Sequence variants of an antibody Fv against a glyoxalase-family protein

A helical glutamate, set between an alanine and a valine, marks the surface examined here. The target is a glyoxalase/fosfomycin resistance/dioxygenase domain-containing protein from Pseudomonadota, possibly represented by a single domain.

Target sequence: MRLNSYLVFNGNCKEAFTFYAEVFSGTITGSMTFGDMPKDGAGEEGCGNMDMEACKDKIMHICLDTGNDLLMGSDAMPGQYGKPQGLHVAIQVDSTEEAERLYTALSDGGEIIMPIGETFWANRFAMFSDRFGIPWMINYSRAM

Starting heavy and light variable domains: VH: EVTLKESGPALVKPTQTLTLTCTFSGFSIATNRFRAGWIRQPPGKALEWLANILWNDKKDYNPSLKNRLTISKDTSKNQVVLTMTNMDPVDTATYYCARTRYGAYAVWGQGTMVTVSS VL: DIQMTQSPSSLSASVGDRVTITCLASEDIQFLLAWYQQKPGKAPKLLIYAADILKSGVPSRFSGSGSGTDYTLTISSLQPEDFATYYCQQSHTPPWTFGGGTKVEIK

Predicted structure:
């Protein structure tokens, strides 16, 4: 059994995962748009009664291999997007340099909840949402 | 604003080693993750990718040229360096350095013309 | 290596024409494709990344599409300043390979 994060976006999933592939030095291992869906009885059902031209390029599923983990995601169905709340994707790092780098890259254009800094449990810790609405946590734990 | 500028010799003799530098301005390669590369273009011909280097020193080379190419970074000078051995007249080209964003070369230097002749 | 086959190698068109340039990858590159414009004596300029995302400041007459191995750059209404050579480039798997280019000539 494995647990993987599944991220949902308001129409910008492709841009987000292109960015995450760069930030995490990962590889996109699969993708499917709503326009790629089979046309038999289930053809354009991914968009419902929406204009197919507006929906066909949106991501139905995407997978990013970061080397250690998989990130997955999709664009929300029309009218179904909700900003993620009550959850953070936690990034565990092994150095101050990596913590600061990830914070700088991911937090740009986002909302800072807790700016990167030292805490009693971590040499570096941060909480923020990125410019795509995904909430992250960076943690470089103290040696215990 | 990030800018890149190539520098190096305009003229190289056959068999000599070419060294080109790419200087970053407005962006510290010592403190930021980056991917940068070198691309060349012979006069009137298509673009040819040469090499990439990442912030963590991972390197990728054009396999048809990999025995002749070395890419490195000098974080103290804010530079990426390309070395190409055993130059030949067919290597005459404009050489560009470029930095990636989102898997694409978003920022290019102006290019430097290198002529290989006796 | 992933080979990028670009077609046509050149074309001539009139101002206002719709122009289509294609790029075929030898393997699935999963939308990790960029389009560049290069004018004579100048460095290439990024137009589109991730197959269909328009770089900021690029005119909306440029658009990209495609998935898998087949990709297309479209100029919906050709302008005099669009005279240039266009290149595709994949970033899915090193070496990052370019297409052979398409020279667009304005009548």
């Amino acid at each position: 059994m494995r647990l993987n994060s599944y991220l949902v976006f308001n129409g910008n999933c492709k841009e987000a995962f292109t960015f995450y592939a760069e930030v995490f030095s990962g590889t996109i291992t699969g993708s499917m748009t709503f326009g790629d869906m089979p046309k038999d009885g289930a053809g354009e059902e991914g968009c419902g009664n929406m204009d197919m031209e507006a929906c066909k390029d949106k991501i139905m599923h995407i997978c990013l291999d970061t080397g250690n983990d998989l990130l997955m995601g999709s664009d929300a169905m029309p009218g179904q997007y909700g900003k993620p709340q009550g959850l953070h994707v936690a990034i565990q790092v092994d150095s101050t340099e990596e913590a600061e780098r990830l914070y700088t890259a991911l937090s740009d254009g986002g909302e800072i909840i807790m700016p990167i800094g030292e805490t009693f449990w971590a040499n570096r810790f941060a909480m923020f949402s990125d410019r795509f609405g995904i909430p992250w946590m960076i943690n470089y734990s103290r040696a215990m | 604003e990030v800018t890149l500028k190539e520098s190096g010799p305009a003229l190289v003799k056959p068999t000599q080693t070419l060294t080109l530098t790419c200087t970053f301005s407005g962006f510290s390669i010592a403190t930021n993750r980056f991917r940068a590369g070198w691309i060349r273009q012979p006069p009137g011909k298509a673009l040819e990718w040469l090499a990439n280097i990442l912030w963590n020193d991972k390197k990728d080379y054009n396999p048809s040229l990999k025995n002749r190419l070395t890419i490195s970074k000098d974080t103290s000078k804010n530079q990426v360096v390309l070395t190409m051995t055993n130059m030949d007249p067919v290597d005459t080209a404009t050489y560009y350095c470029a930095r990636t964003r989102y898997g694409a070369y978003a920022v290019w230097g102006q290019g430097t013309m290198v002529t290989v002749s006796s | 290596d992933i080979q990028m086959t670009q077609s046509p190698s050149s074309l001539s068109a009139s101002v206002g024409d719709r122009v289509t340039i294609t790029c075929l990858a030898s393997e699935d590159i999963q939308f990790l494709l960029a389009w560049y414009q290069q004018k004579p004596g100048k460095a290439p300029k990024l137009l589109i990344y991730a197959a269909d995302i328009l770089k900021s400041g690029v005119p909306s007459r440029f658009s990209g599409s495609g998935s898998g191995t087949d990709y297309t750059l479209t100029i919906s209404s050709l302008q005099p300043e669009d005279f240039a050579t266009y290149y595709c480039q994949q970033s899915h798997t090193p070496p990052w390979t370019f297409g052979g280019g398409t020279k667009v000539e304005i009548k």

Residues are numbered sequentially along each chain, not by an antibody scheme. All structures, and the effects of all mutations, are inferred from computational prediction rather than measured. Each variant is compared with the parent sequence, meaning the best design up to that point.

1. According to the prediction, the light D52K variant binds the target worse than the parent sequence. The mutation reverses a charge in CDR-L2, but neither design can be placed reliably on the target, so contacts cannot explain the difference.

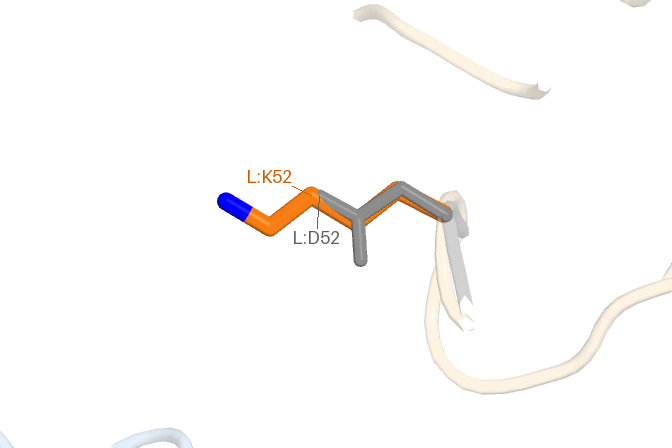
Light D52K, with the old binder laid onto the new pose, the old side chain gray and the new one orange; target residues, blue in close-ups, are too distant to be drawn. Throughout, dashed lines are the polar contacts of just the one model drawn; the text counts only contacts that most of the models share.

2. Following heavy R33N, the target is predicted to be bound far better than by the parent sequence. A previously uncertain binding mode becomes defined, with the new CDR-H1 asparagine resting against target A105. Target R101 lies nearby, so a long, positive arginine may suffer both crowding and repulsion here. This variant becomes the parent sequence.

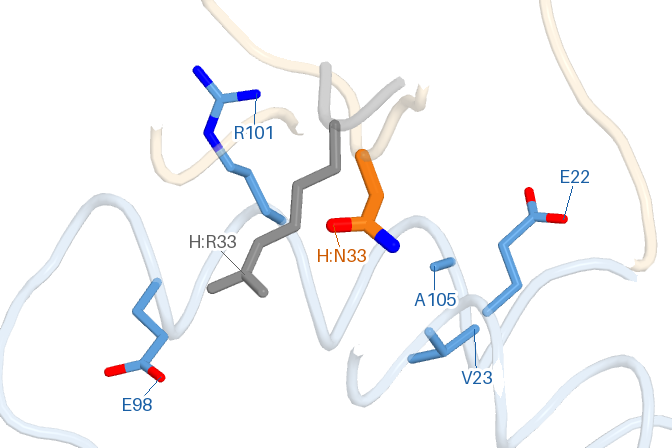
Heavy R33N, with target E22, V23, E98, R101 and A105.

3. The heavy T100V variant is computed to bind about as well as its parent and is not retained. Threonine and valine both only graze target E22 from CDR-H3. Heavy R101 gains a salt bridge to target E22, and heavy Y102 and light Y49 gain packing. Contacts lost by heavy A30, heavy N33 and light Q30 may offset these gains.

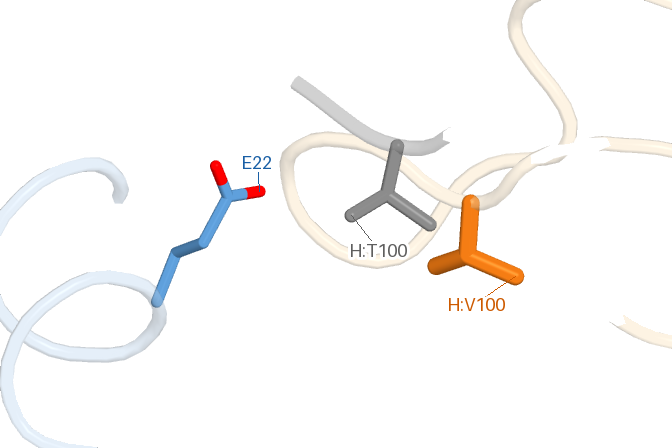
Heavy T100V, with target E22.

4. Heavy N32S is expected to leave binding essentially as it is. The asparagine's backbone hydrogen-bonds to target R101, whereas serine makes only marginal contact. The bond from heavy A30 to that arginine and the packing of heavy N33 on target A105 also disappear. The contacts do not explain why these losses are tolerated.

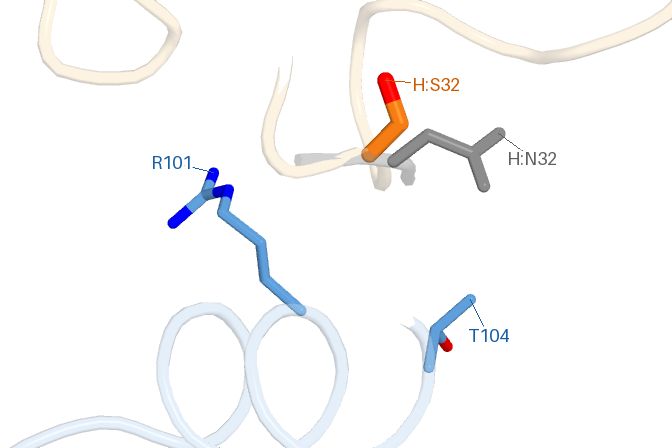
Heavy N32S, with target R101 and T104.

5. In the prediction, the heavy F34D variant binds much like the parent sequence. Neither residue touches the target consistently, which probably explains why an acid can replace an aromatic ring. Neighbouring heavy N33 gains a hydrogen bond to the backbone of target R101, without evident benefit.

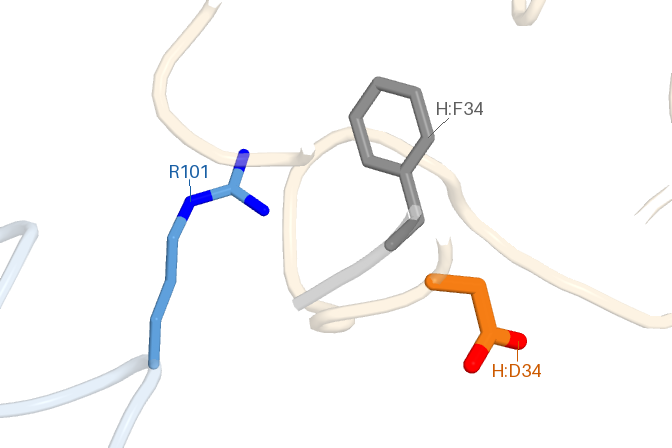
Heavy F34D, with target R101.

6. After heavy R35K, the target is expected to be bound about as well as before. The arginine only brushes target E22, and the lysine has no persistent contact. New hydrogen bonds join heavy T100 to target E22 and light Y49 to target E15, but the parent sequence stays in place.

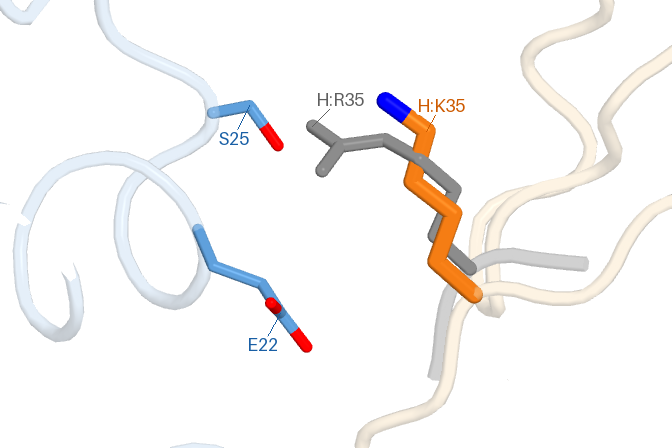
Heavy R35K, with target E22 and S25.

7. The light H92N variant is predicted to bind worse. The CDR-L3 histidine hydrogen-bonds to the backbone of target I28, a strand residue that the shorter asparagine apparently cannot reach. Light Q30 also loses its packing on that isoleucine, and heavy N33 leaves target A105. New contacts from heavy R101 and Y102 to target E22 seem insufficient to compensate.

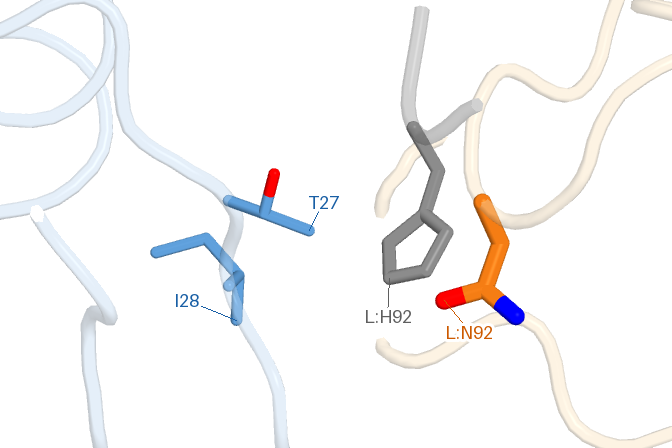
Light H92N, with target T27 and I28.

8. Heavy N32D is expected to have little effect on binding. Aspartate keeps the backbone hydrogen bond to target R101 but forms no salt bridge with it, despite the complementary charge.

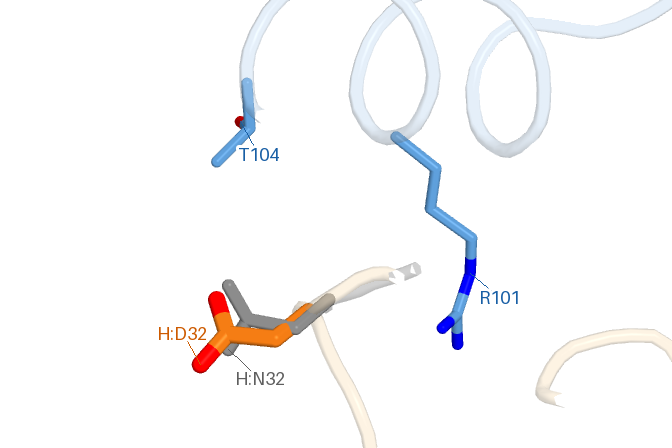
Heavy N32D, with target R101 and T104.

9. According to the prediction, the heavy N33L variant binds better than the parent sequence. Asparagine packs only against target A105, while leucine also reaches target V23 and R101. A branched hydrocarbon probably suits this patch of valine, alanine and the aliphatic stem of arginine. In CDR-H3, heavy T100 gains a hydrogen bond to target E22 and heavy Y102 settles against target E15. The leucine is carried forward.

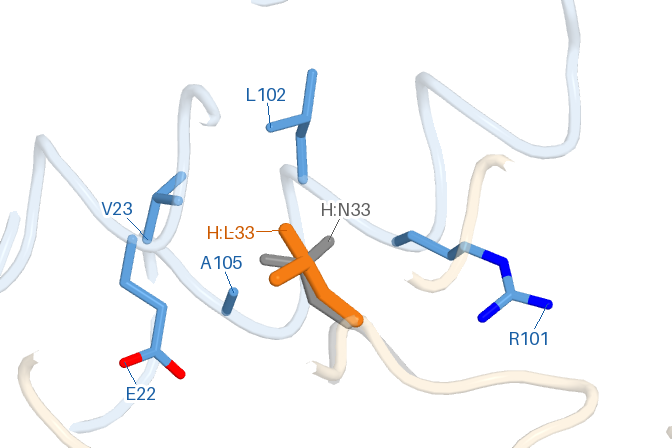
Heavy N33L, with target E22, V23, R101, L102 and A105.

10. Following heavy W55E, the target is predicted to be bound worse. The CDR-H2 tryptophan lies against target E98 and R101. Glutamate still packs against the arginine and adds a salt bridge, but the backbones of heavy I29, A30 and N32 all lose their hydrogen bonds to it. The broad ring may hold the arginine where CDR-H1 can engage it.

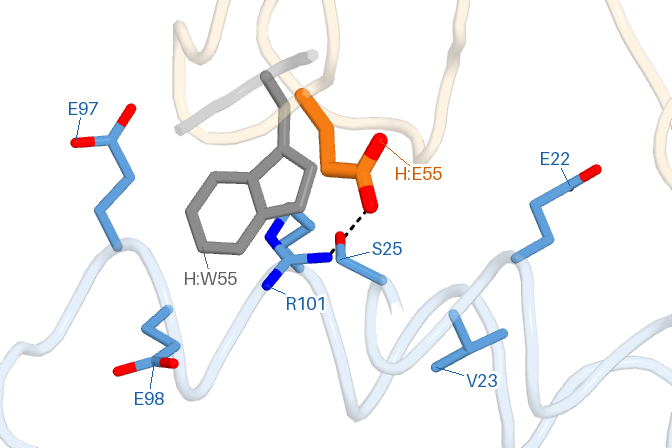
Heavy W55E, with target E22, V23, S25, E97, E98 and R101.

11. The heavy N32G variant is modelled as binding about as well as its parent. The backbone hydrogen bond to target R101 survives removal of the side chain, suggesting that the asparagine's amide contributes little.

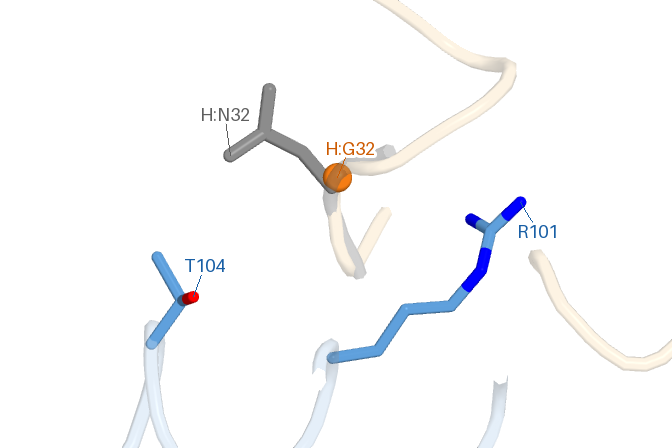
Heavy N32G, with target R101 and T104.

12. Heavy N32E is expected to leave binding roughly unchanged. Although longer than aspartate, glutamate likewise only preserves the backbone bond to target R101. The parent sequence keeps its asparagine.

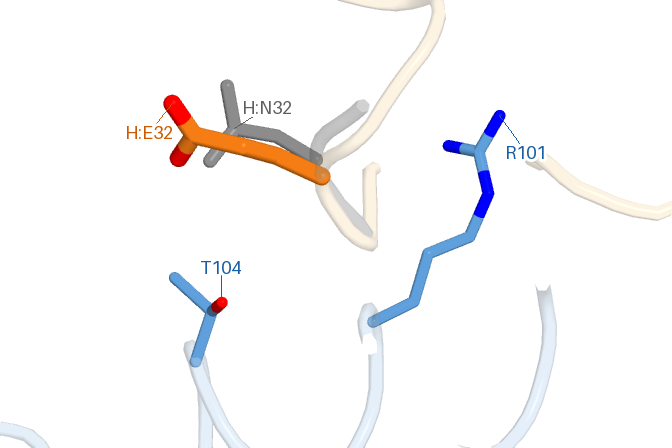
Heavy N32E, with target R101 and T104.

13. In the prediction, the light D52Y variant binds far worse than the parent sequence. Aspartate forms a salt bridge with target K14, whereas tyrosine merely lies against the lysine. Negative charge appears to matter here, which would also account for the poorer result with light D52K.

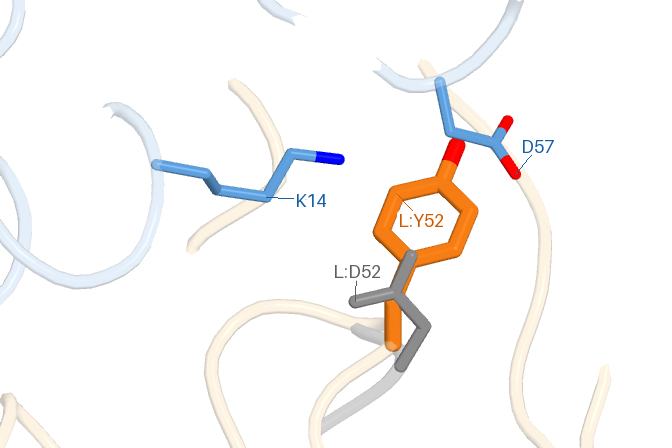
Light D52Y, with target K14 and D57.

14. After heavy G103L, the target is predicted to be bound better. Leucine keeps the glycine's backbone hydrogen bond to target E22 and adds packing against target T18, A21 and E22, probably covering helix surface that glycine leaves bare. The backbone of light A50 also gains a hydrogen bond to target K14. This CDR-H3 mutation joins the parent sequence.

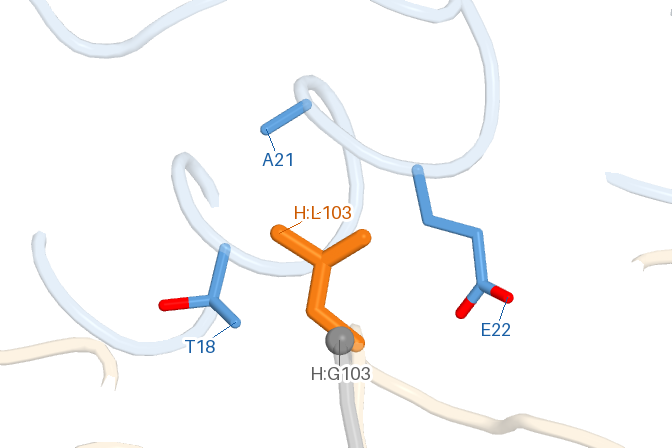
Heavy G103L, with target T18, A21 and E22.

15. The heavy T100L variant is computed to bind worse. Threonine now hydrogen-bonds to target E22, which leucine scarcely contacts. Heavy Y102 loses its packing on target T18, heavy L103 its packing on target A21, and light A50 its bond to target K14. The missing hydroxyl and extra bulk may both contribute, since the tolerated valine matches threonine in size and was tested in a parent lacking this hydrogen bond.

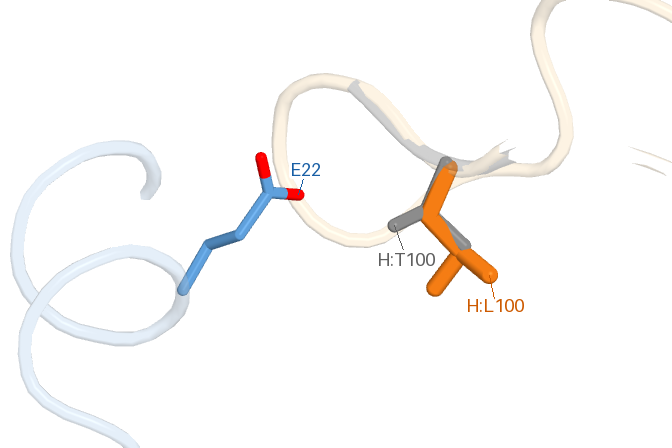
Heavy T100L, with target E22.

16. Heavy T100K is expected to weaken binding greatly. The hydrogen bond to target E22 is lost, and no salt bridge replaces it. Heavy Y102 loses its packing on target E15, and light Q30 its contacts with target I28 and S31, although light A50 gains packing on target K14. The position seems unable to accommodate a long, charged side chain.

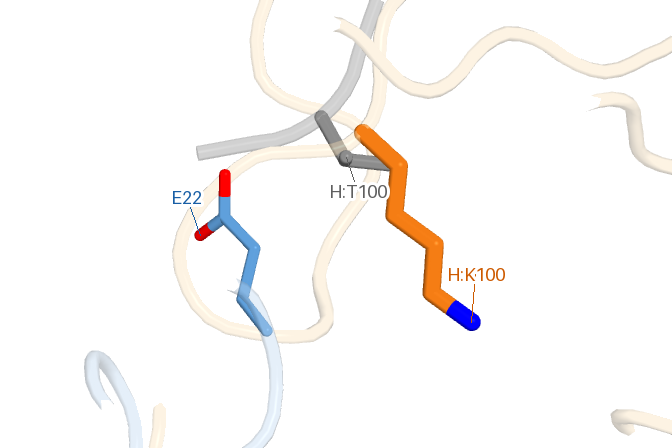
Heavy T100K, with target E22.

The best design is variant 14, which differs from the start by heavy R33L and G103L and is predicted to bind far better.

Final sequences: VH: EVTLKESGPALVKPTQTLTLTCTFSGFSIATNLFRAGWIRQPPGKALEWLANILWNDKKDYNPSLKNRLTISKDTSKNQVVLTMTNMDPVDTATYYCARTRYLAYAVWGQGTMVTVSS VL: DIQMTQSPSSLSASVGDRVTITCLASEDIQFLLAWYQQKPGKAPKLLIYAADILKSGVPSRFSGSGSGTDYTLTISSLQPEDFATYYCQQSHTPPWTFGGGTKVEIK

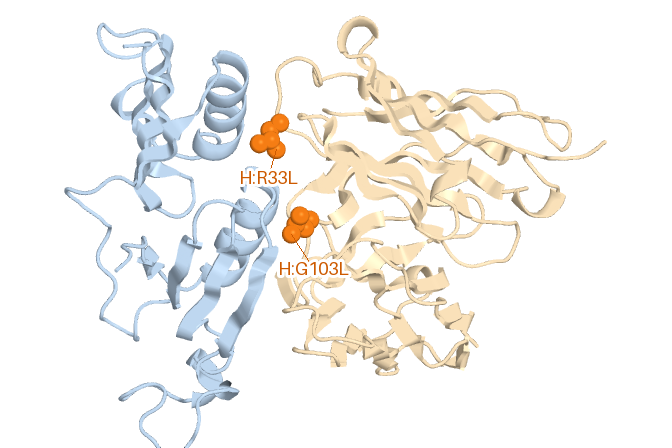
The final complex, with the target pale blue, the binder pale orange and the side chains that differ from the start as orange spheres.

Against this target, the predictions favor aliphatic side chains on the helices: heavy L33 against target V23, L102 and A105, and heavy L103 against target T18, A21 and E22. Target E22 takes hydrogen bonds from the small, polar heavy T100 and the backbones of heavy Y102 and L103. Target R101 is held by the CDR-H1 backbone and the large aromatic ring of heavy W55.

In the light chain, the predictions favor an acid at position 52 for target K14 and histidine at 92 for the backbone of target I28. Light Q30, F31 and L32 cover the strand surface around that isoleucine, though no variant tests them.

Heavy positions 32, 34 and 35 tolerate the substitutions tried. The predictions disfavor arginine at heavy 33, long side chains at heavy 100, asparagine at light 92 and loss of the acid at light 52. They also argue against trading a close fit for an opposite charge, as with glutamate at heavy 55 or lysine at heavy 100.